The target is general odorant-binding protein 99a from Sciaroidea, a group of flies.

Target sequence: MKYFIFTVLLAAMVYTDHDHWQIQTAENLQSYREVCVAEHGITPEQIAKYKSWNFPDDDKTHSYINCIFKKMGLFDDATGFNVDHLVLQLGQNQNKDEVKAKIEKCAEKNENNDSPAVWTYRGMKCFIGENLPLVQTSLKKSS

Starting nanobody sequence: DVQLVESGGGLVQPGGSLRLSCAASESISSSDDMAWYRQGPGEQRELVAVIFSNGLKVYADSVKGRFTISRDNAKNMVYLLMSNLRPEDTAVYYCNREFKEPWGQGTQVTVSS

Predicted complex (target, then binder):
Amino acid sequence: MKYFIFTVLLAAMVYTDHDHWQIQTAENLQSYREVCVAEHGITPEQIAKYKSWNFPDDDKTHSYINCIFKKMGLFDDATGFNVDHLVLQLGQNQNKDEVKAKIEKCAEKNENNDSPAVWTYRGMKCFIGENLPLVQTSLKKSS
Amino acid sequence: DVQLVESGGGLVQPGGSLRLSCAASESISSSDDMAWYRQGPGEQRELVAVIFSNGLKVYADSVKGRFTISRDNAKNMVYLLMSNLRPEDTAVYYCNREFKEPWGQGTQVTVSS
């Protein structure tokens, strides 16, 4: 029944209506990079490293990653990682149960009471290690 | 691969100005980060300036306030306006797309009295 299917799809998307969260695109990430670079005084050398997925363990990088994750709706300084958003964002075209297991492994509680920036960075490194990229970033795969 | 051709270098006195140009062989995507690097004698290539697709410009501390990066996507051009040049700005300057290969031949800037 086409109306029934339409109603089910609409209901599944209702919580993303208005200013609700949606999966973030590469264009969204580029916009957030610009804001977070400016906000945290990121240098040209750091920008180049981050573009190649090289995130050194330093305070500016921690703050930058925290800024990016918050802009993407994946992290909140008070409550931590949003697992539901992470599964949707990182699990595109993958087995959702397998992705969720990896995300729950990486999206730890802040039991060490680290700063939000350190907490976010630790999770981000874990996600990268599990091959869970934030967005499709390969605009140059045709070569 | 896209080819990048730098031009506009030369010999200039301290305090002088130069405008470097970079021509790309293919369209520069509006999503590309464009950059200028430089390499002095016996030095590693260093990143000098970045211009993001939406026009945000970021500079190394050594050139802030003296250099201006710009882009004209319609003409497939990137520019570096260098003012108040110093002897330490002497280097071969390279245009770059996305912080990776390929590199052009560069253009020599020499600041000397």

The site is a mostly helical surface where the target's charged Arg33, Glu34 and Lys51 lie near its nonpolar Pro44, Ile47 and Ala48. Residues are numbered sequentially along each chain, not by an antibody scheme. All structures here come from modelling, and every effect on binding is a prediction drawn from them, not a measurement. Each mutant is built from and compared with the working design, the best so far, which stays unchanged unless a mutant outranks it.

The first mutant changes serine 53 to glycine and valine 58 to alanine in CDR2, and glutamate 101 to alanine in CDR3. It ranks far lower, with no reliable pose. Only Val58 had substantial contacts, against the target's Thr43, Pro44 and Ile47, and alanine may be too short to replace it.

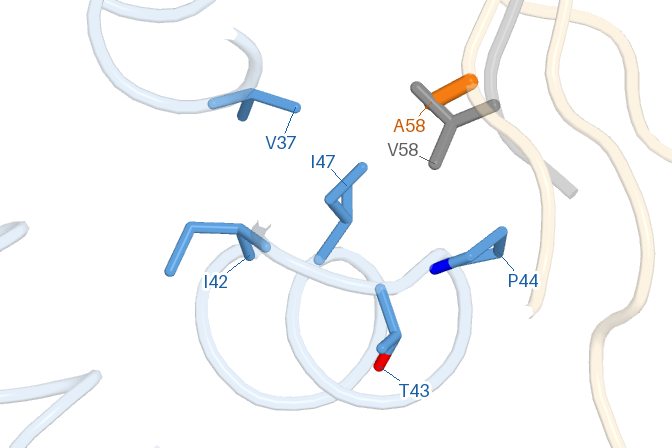
Valine 58 to alanine, with the old side chain gray, the new one orange, and target residues including Thr43, Pro44 and Ile47 blue. These views use one predicted model apiece and draw its polar contacts as dashes; the text follows the consensus of the predictions, so the two can differ.

With glutamate 98 to glutamine and phenylalanine 99 to leucine, both in CDR3, the predicted effect is strongly negative and the pose is uncertain. Glutamine lacks the charge for Glu98's salt bridge to target Lys51, while leucine offers less surface than the ring that lay against target Ile47, Ala48 and Lys51.

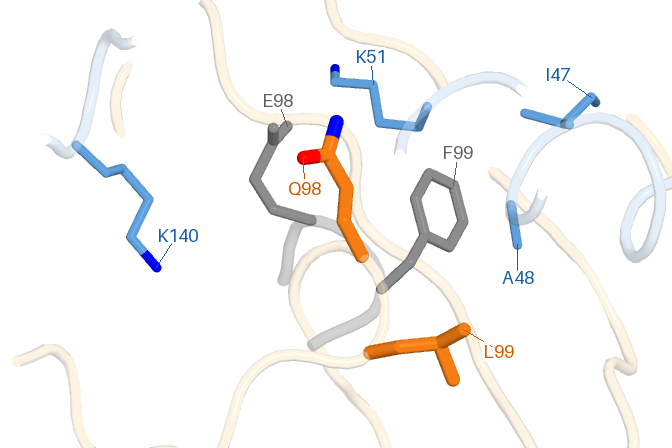
Glutamate 98 to glutamine and phenylalanine 99 to leucine, overlaid on the earlier pose near target Ile47, Ala48 and Lys51.

Next come serine 53 to phenylalanine, tyrosine 59 to isoleucine and glutamate 101 to isoleucine. This mutant ranks much lower and cannot be placed with confidence. None of the original residues did more than graze the target, so lost contacts do not explain the result.

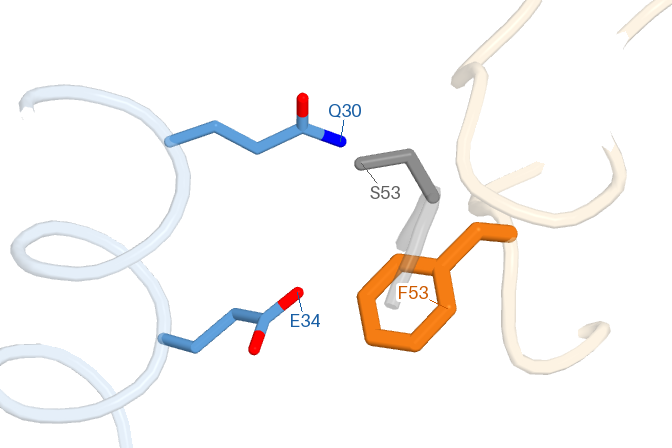
Serine 53 to phenylalanine beside target Gln30 and Glu34.

Combining aspartate 33 to glycine in CDR1 with tyrosine 59 to isoleucine and glutamate 98 to glycine has a large negative predicted effect, leaving no dependable pose. Asp33 bridged to target Arg33 and Lys51, and Glu98 to Lys51. Removing both acids plausibly leaves this positive patch without a partner.

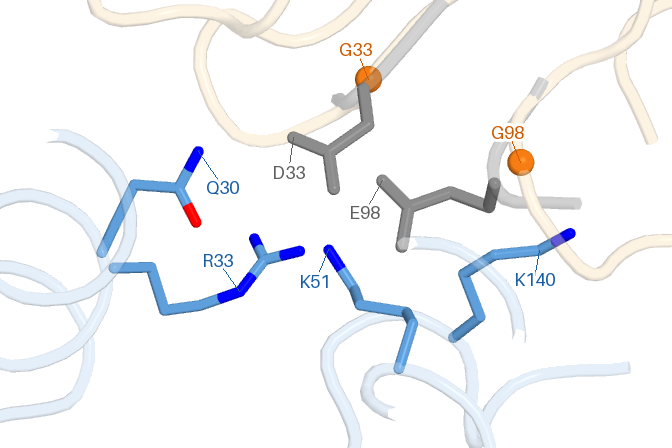
Aspartate 33 to glycine and glutamate 98 to glycine, overlaid on the earlier pose near target Gln30, Arg33 and Lys51.

A CDR2 pair, leucine 56 to isoleucine and tyrosine 59 to glutamate, ranks far lower and yields no trustworthy pose. Leu56 rested against target Glu34, and isoleucine, which branches nearer the backbone, may fit differently. The new charge at 59 could also be responsible.

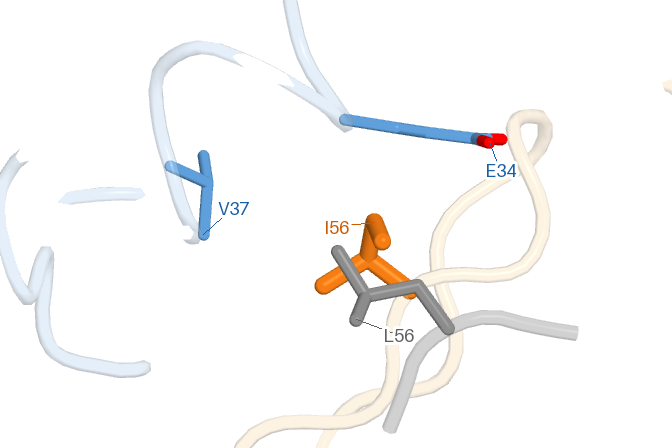
Leucine 56 to isoleucine, overlaid on the earlier pose beside target Glu34 and Val37.

With aspartate 33 to glutamate, glutamate 98 to aspartate and phenylalanine 99 to glycine, the modelled interface deteriorates. The binder's Glu33 keeps the old polar contacts, but Asp98 moves its salt bridge from target Lys51 to Lys141, holding Lys51 only by a backbone hydrogen bond. Gly99 gives up the ring's packing, and some CDR2 packing goes too, which new contacts elsewhere apparently fail to offset.

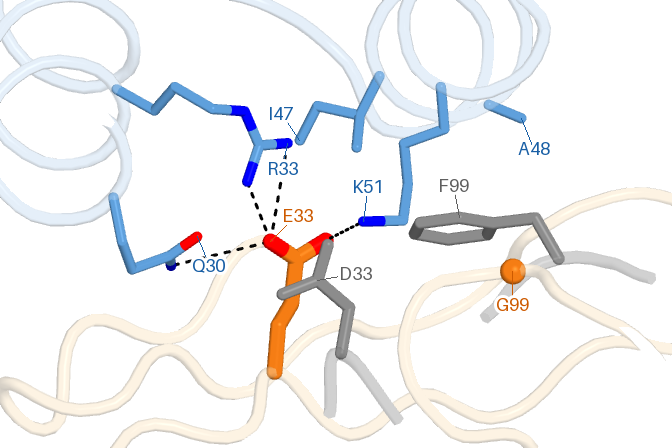
Aspartate 33 to glutamate and phenylalanine 99 to glycine near target Arg33, Ile47, Ala48 and Lys51.

The next mutant carries aspartate 33 to glutamate, asparagine 54 to leucine in CDR2, and phenylalanine 99 to aspartate. It is predicted to bind more tightly and becomes the working design. The binder's Glu33 retains the salt bridges but not the hydrogen bond to target Gln30, and Asp99 touches only target Lys51. Leu54 lies against target Glu34 and makes a backbone hydrogen bond to it, while the binder's Ser53 gains hydrogen bonds to the same residue. A better seated CDR2 may outweigh the lost ring, though no single mutation can take the credit.

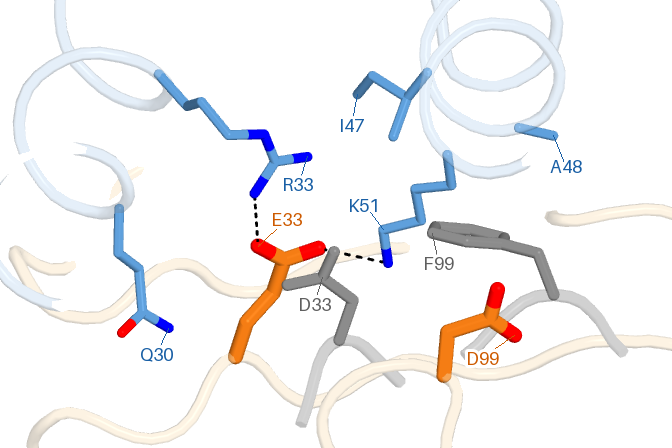
Aspartate 33 to glutamate and phenylalanine 99 to aspartate near target Gln30, Arg33, Ile47 and Lys51.

After serine 53 to arginine and leucine 56 to isoleucine, the modelled interface deteriorates sharply. Arg53 keeps only the backbone hydrogen bond to target Glu34. Ile56 loses leucine's backbone bond to Glu34 and its contact with target Val37, which the binder's Phe52 also loses. The loop seems to sit less snugly on the helix.

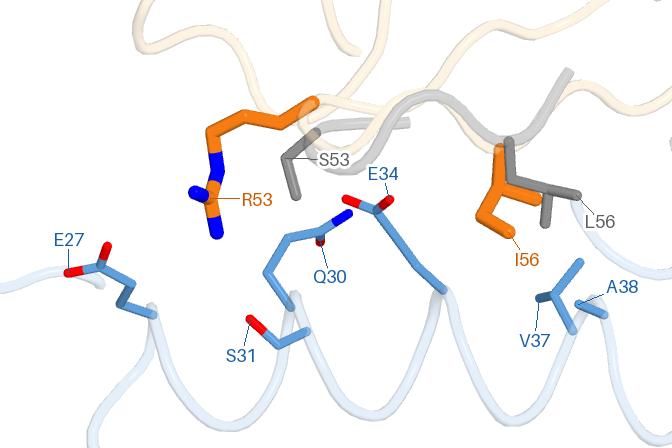
Serine 53 to arginine and leucine 56 to isoleucine near target Gln30, Glu34, Val37 and Ala38.

Changing aspartate 32 to histidine in CDR1 and tyrosine 59 to phenylalanine leaves the ranking essentially unchanged, and neither is kept. Both positions are peripheral: His32 loses only glancing contacts, and Phe59 brushes target Pro44 as tyrosine did.

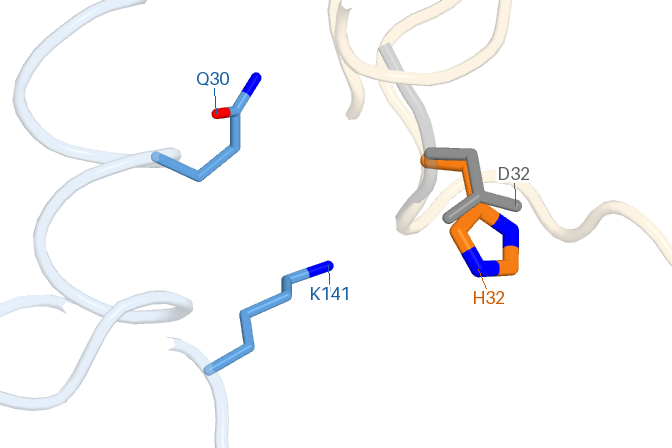
Aspartate 32 to histidine near target Gln30 and Lys141.

For serine 31 to arginine in CDR1, serine 53 to proline and glutamate 101 to aspartate, the predicted effect is positive, and all three enter the working design. The binder's Arg31 preserves a backbone hydrogen bond to target Gln30, and Asp101 stays clear of the target. Pro53 trades hydrogen bonds with target Glu34 for packing against Gln30. Proline may stiffen the loop usefully, but the contacts alone do not account for the gain.

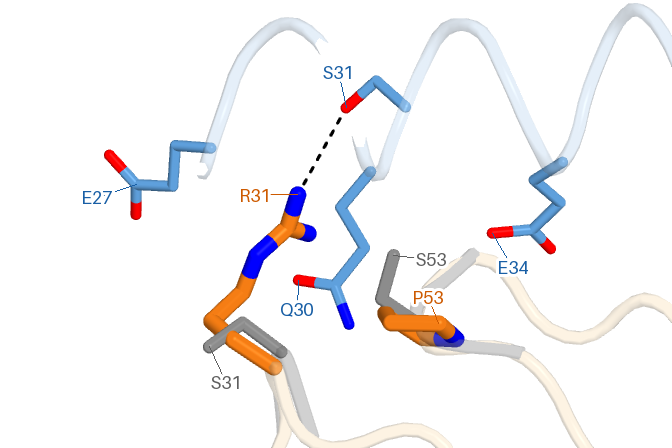
Serine 31 to arginine and serine 53 to proline near target Glu27, Gln30 and Glu34.

Within CDR2, phenylalanine 52 to lysine, leucine 54 to tyrosine and leucine 56 to phenylalanine together rank far lower, with no convincing pose. Phe52 covered target Glu34, Val37 and Ile47. Lysine brings charge to that partly nonpolar surface, and the new rings may crowd the helix where the leucines fitted.

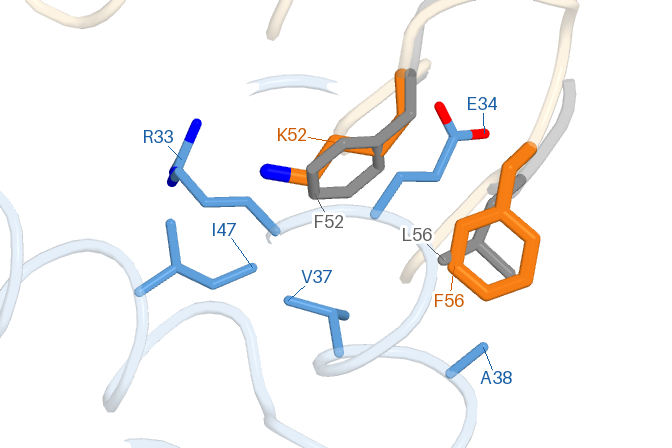
Phenylalanine 52 to lysine and leucine 56 to phenylalanine, overlaid on the earlier pose near target Glu34, Val37, Ala38 and Ile47.

Arginine 31 to methionine, aspartate 32 to threonine and aspartate 99 to glutamate are about neutral as a set and are not adopted. Met31 exchanges the backbone bond to target Gln30 for packing on target Glu27, Thr32 makes no lasting contact, and Glu99 reaches target Ser52. Small gains and losses appear to cancel.

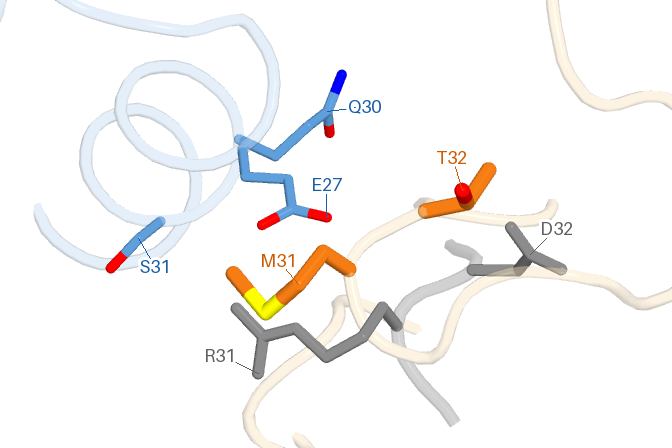
Arginine 31 to methionine and aspartate 32 to threonine near target Glu27, Gln30 and Ser31.

A mutant with glutamate 33 to glycine, glycine 55 to arginine and leucine 56 to glycine is predicted to bind much more weakly, and its placement is unresolved. It removes the acid facing target Arg33 and Lys51 and the side chain covering target Val37 and Ala38. Arginine may also distort the turn where Gly55 made a backbone bond to target Glu34.

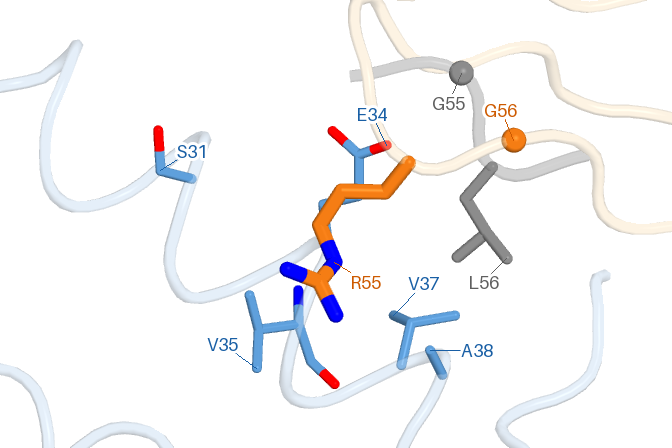
Glycine 55 to arginine and leucine 56 to glycine, overlaid on the earlier pose near target Glu34, Val37 and Ala38.

With phenylalanine 52 to tyrosine, leucine 54 to isoleucine and aspartate 99 to leucine, the ranking falls steeply and no firm pose emerges. Asp99 made little contact, so the added hydroxyl at 52 or the altered branching at 54, both beside target Glu34, are likelier causes.

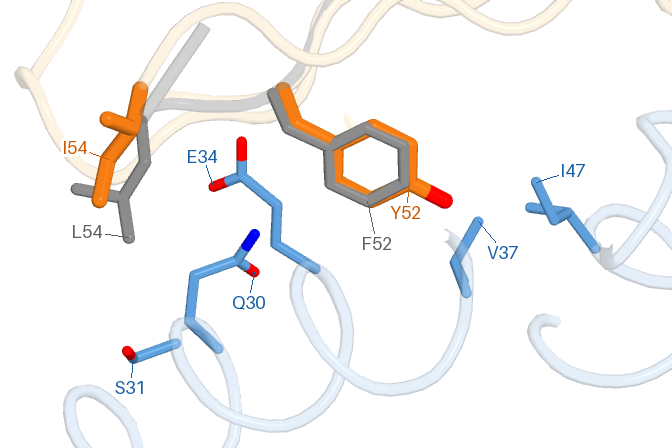
Phenylalanine 52 to tyrosine and leucine 54 to isoleucine near target Glu34, Val37 and Ile47.

The predicted effect of arginine 31 to phenylalanine, phenylalanine 52 to leucine and leucine 54 to glycine is strongly negative, with the pose in doubt. Both CDR2 side chains shrink, probably leaving less surface against target Glu34, Val37 and Ile47.

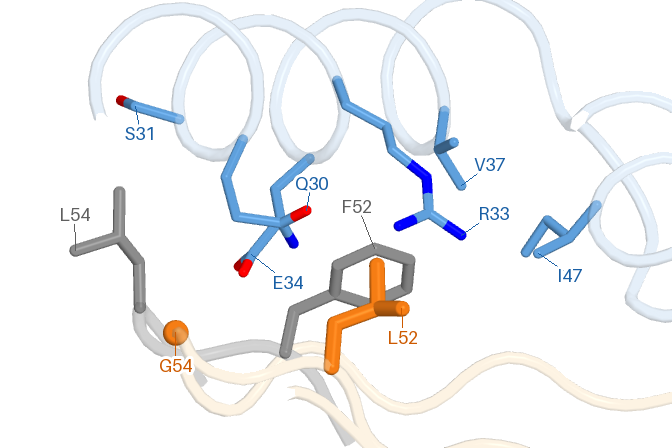
Phenylalanine 52 to leucine and leucine 54 to glycine near target Glu34, Val37 and Ile47.

Arginine 31 to glycine, proline 53 to serine and leucine 56 to arginine give a mutant that ranks far lower and lacks a credible pose. Serine served at 53 before, and position 31 accepted other residues. Suspicion therefore falls mainly on placing charged arginine against target Val37 and Ala38.

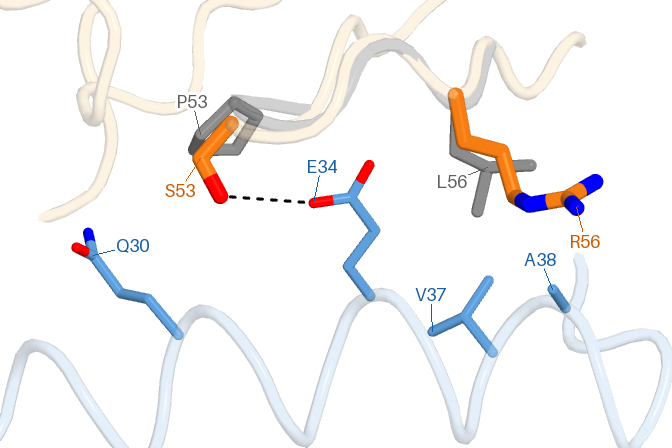
Proline 53 to serine and leucine 56 to arginine near target Gln30, Glu34, Val37 and Ala38.

With methionine 34 to leucine in CDR1 and aspartate 99 to phenylalanine, the modelled interface improves, and both are kept. Where aspartate only skimmed target Lys51, the restored ring covers Ile47, Ala48 and Lys51, a plausible source of the gain. Leu34 makes no stable contact but could help indirectly. The binder's Arg31 now also meets target Glu27 and Lys141, and its Val50 regains target Pro44.

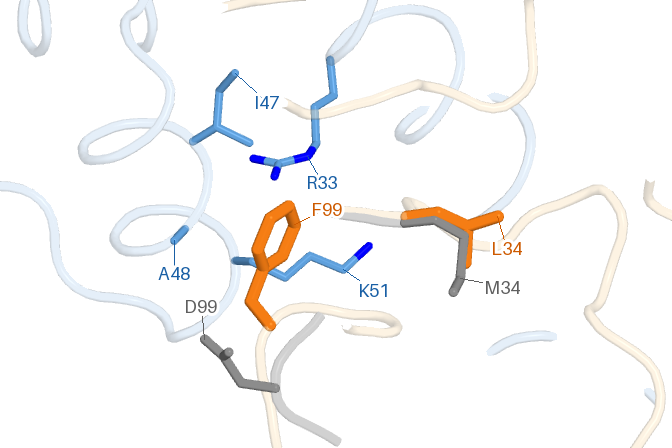
Aspartate 99 to phenylalanine and methionine 34 to leucine, with the old binder overlaid on the new pose near target Ile47, Ala48 and Lys51.

This mutant is the best overall, ranking far above the start with a confidently modelled interface. It differs from the start by Arg31, Glu33, Leu34, Pro53, Leu54 and Asp101.

Final sequence: DVQLVESGGGLVQPGGSLRLSCAASESISSRDELAWYRQGPGEQRELVAVIFPLGLKVYADSVKGRFTISRDNAKNMVYLLMSNLRPEDTAVYYCNREFKDPWGQGTQVTVSS

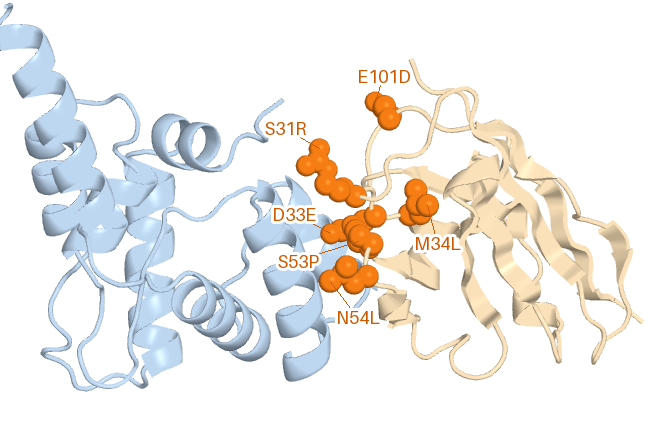
The final complex, with the target pale blue, the binder pale orange and side chains that differ from the start as orange spheres.

The predictions favor acids at binder positions 33 and 98, glutamate in the best design, facing the target's patch of Arg33 and Lys51. They favor a CDR2 of Phe52, Pro53, Leu54, Gly55 and Leu56, whose backbone hydrogen-bonds to target Glu34 while nonpolar side chains cover Val37, Ala38 and Ile47. The binder's Leu47, Val50 and Val58 cover target Pro44. Phenylalanine at 99 suits target Ile47 and Ala48, although acids are tolerated there. Arginine at 31 pairs with target Glu27 but sits near the like charge of Lys141, and seems replaceable.

The changes to avoid are removing either key acid and replacing Phe52 or Leu56, even with close relatives. Because every mutant combines several mutations, these preferences are inferences from recurring patterns.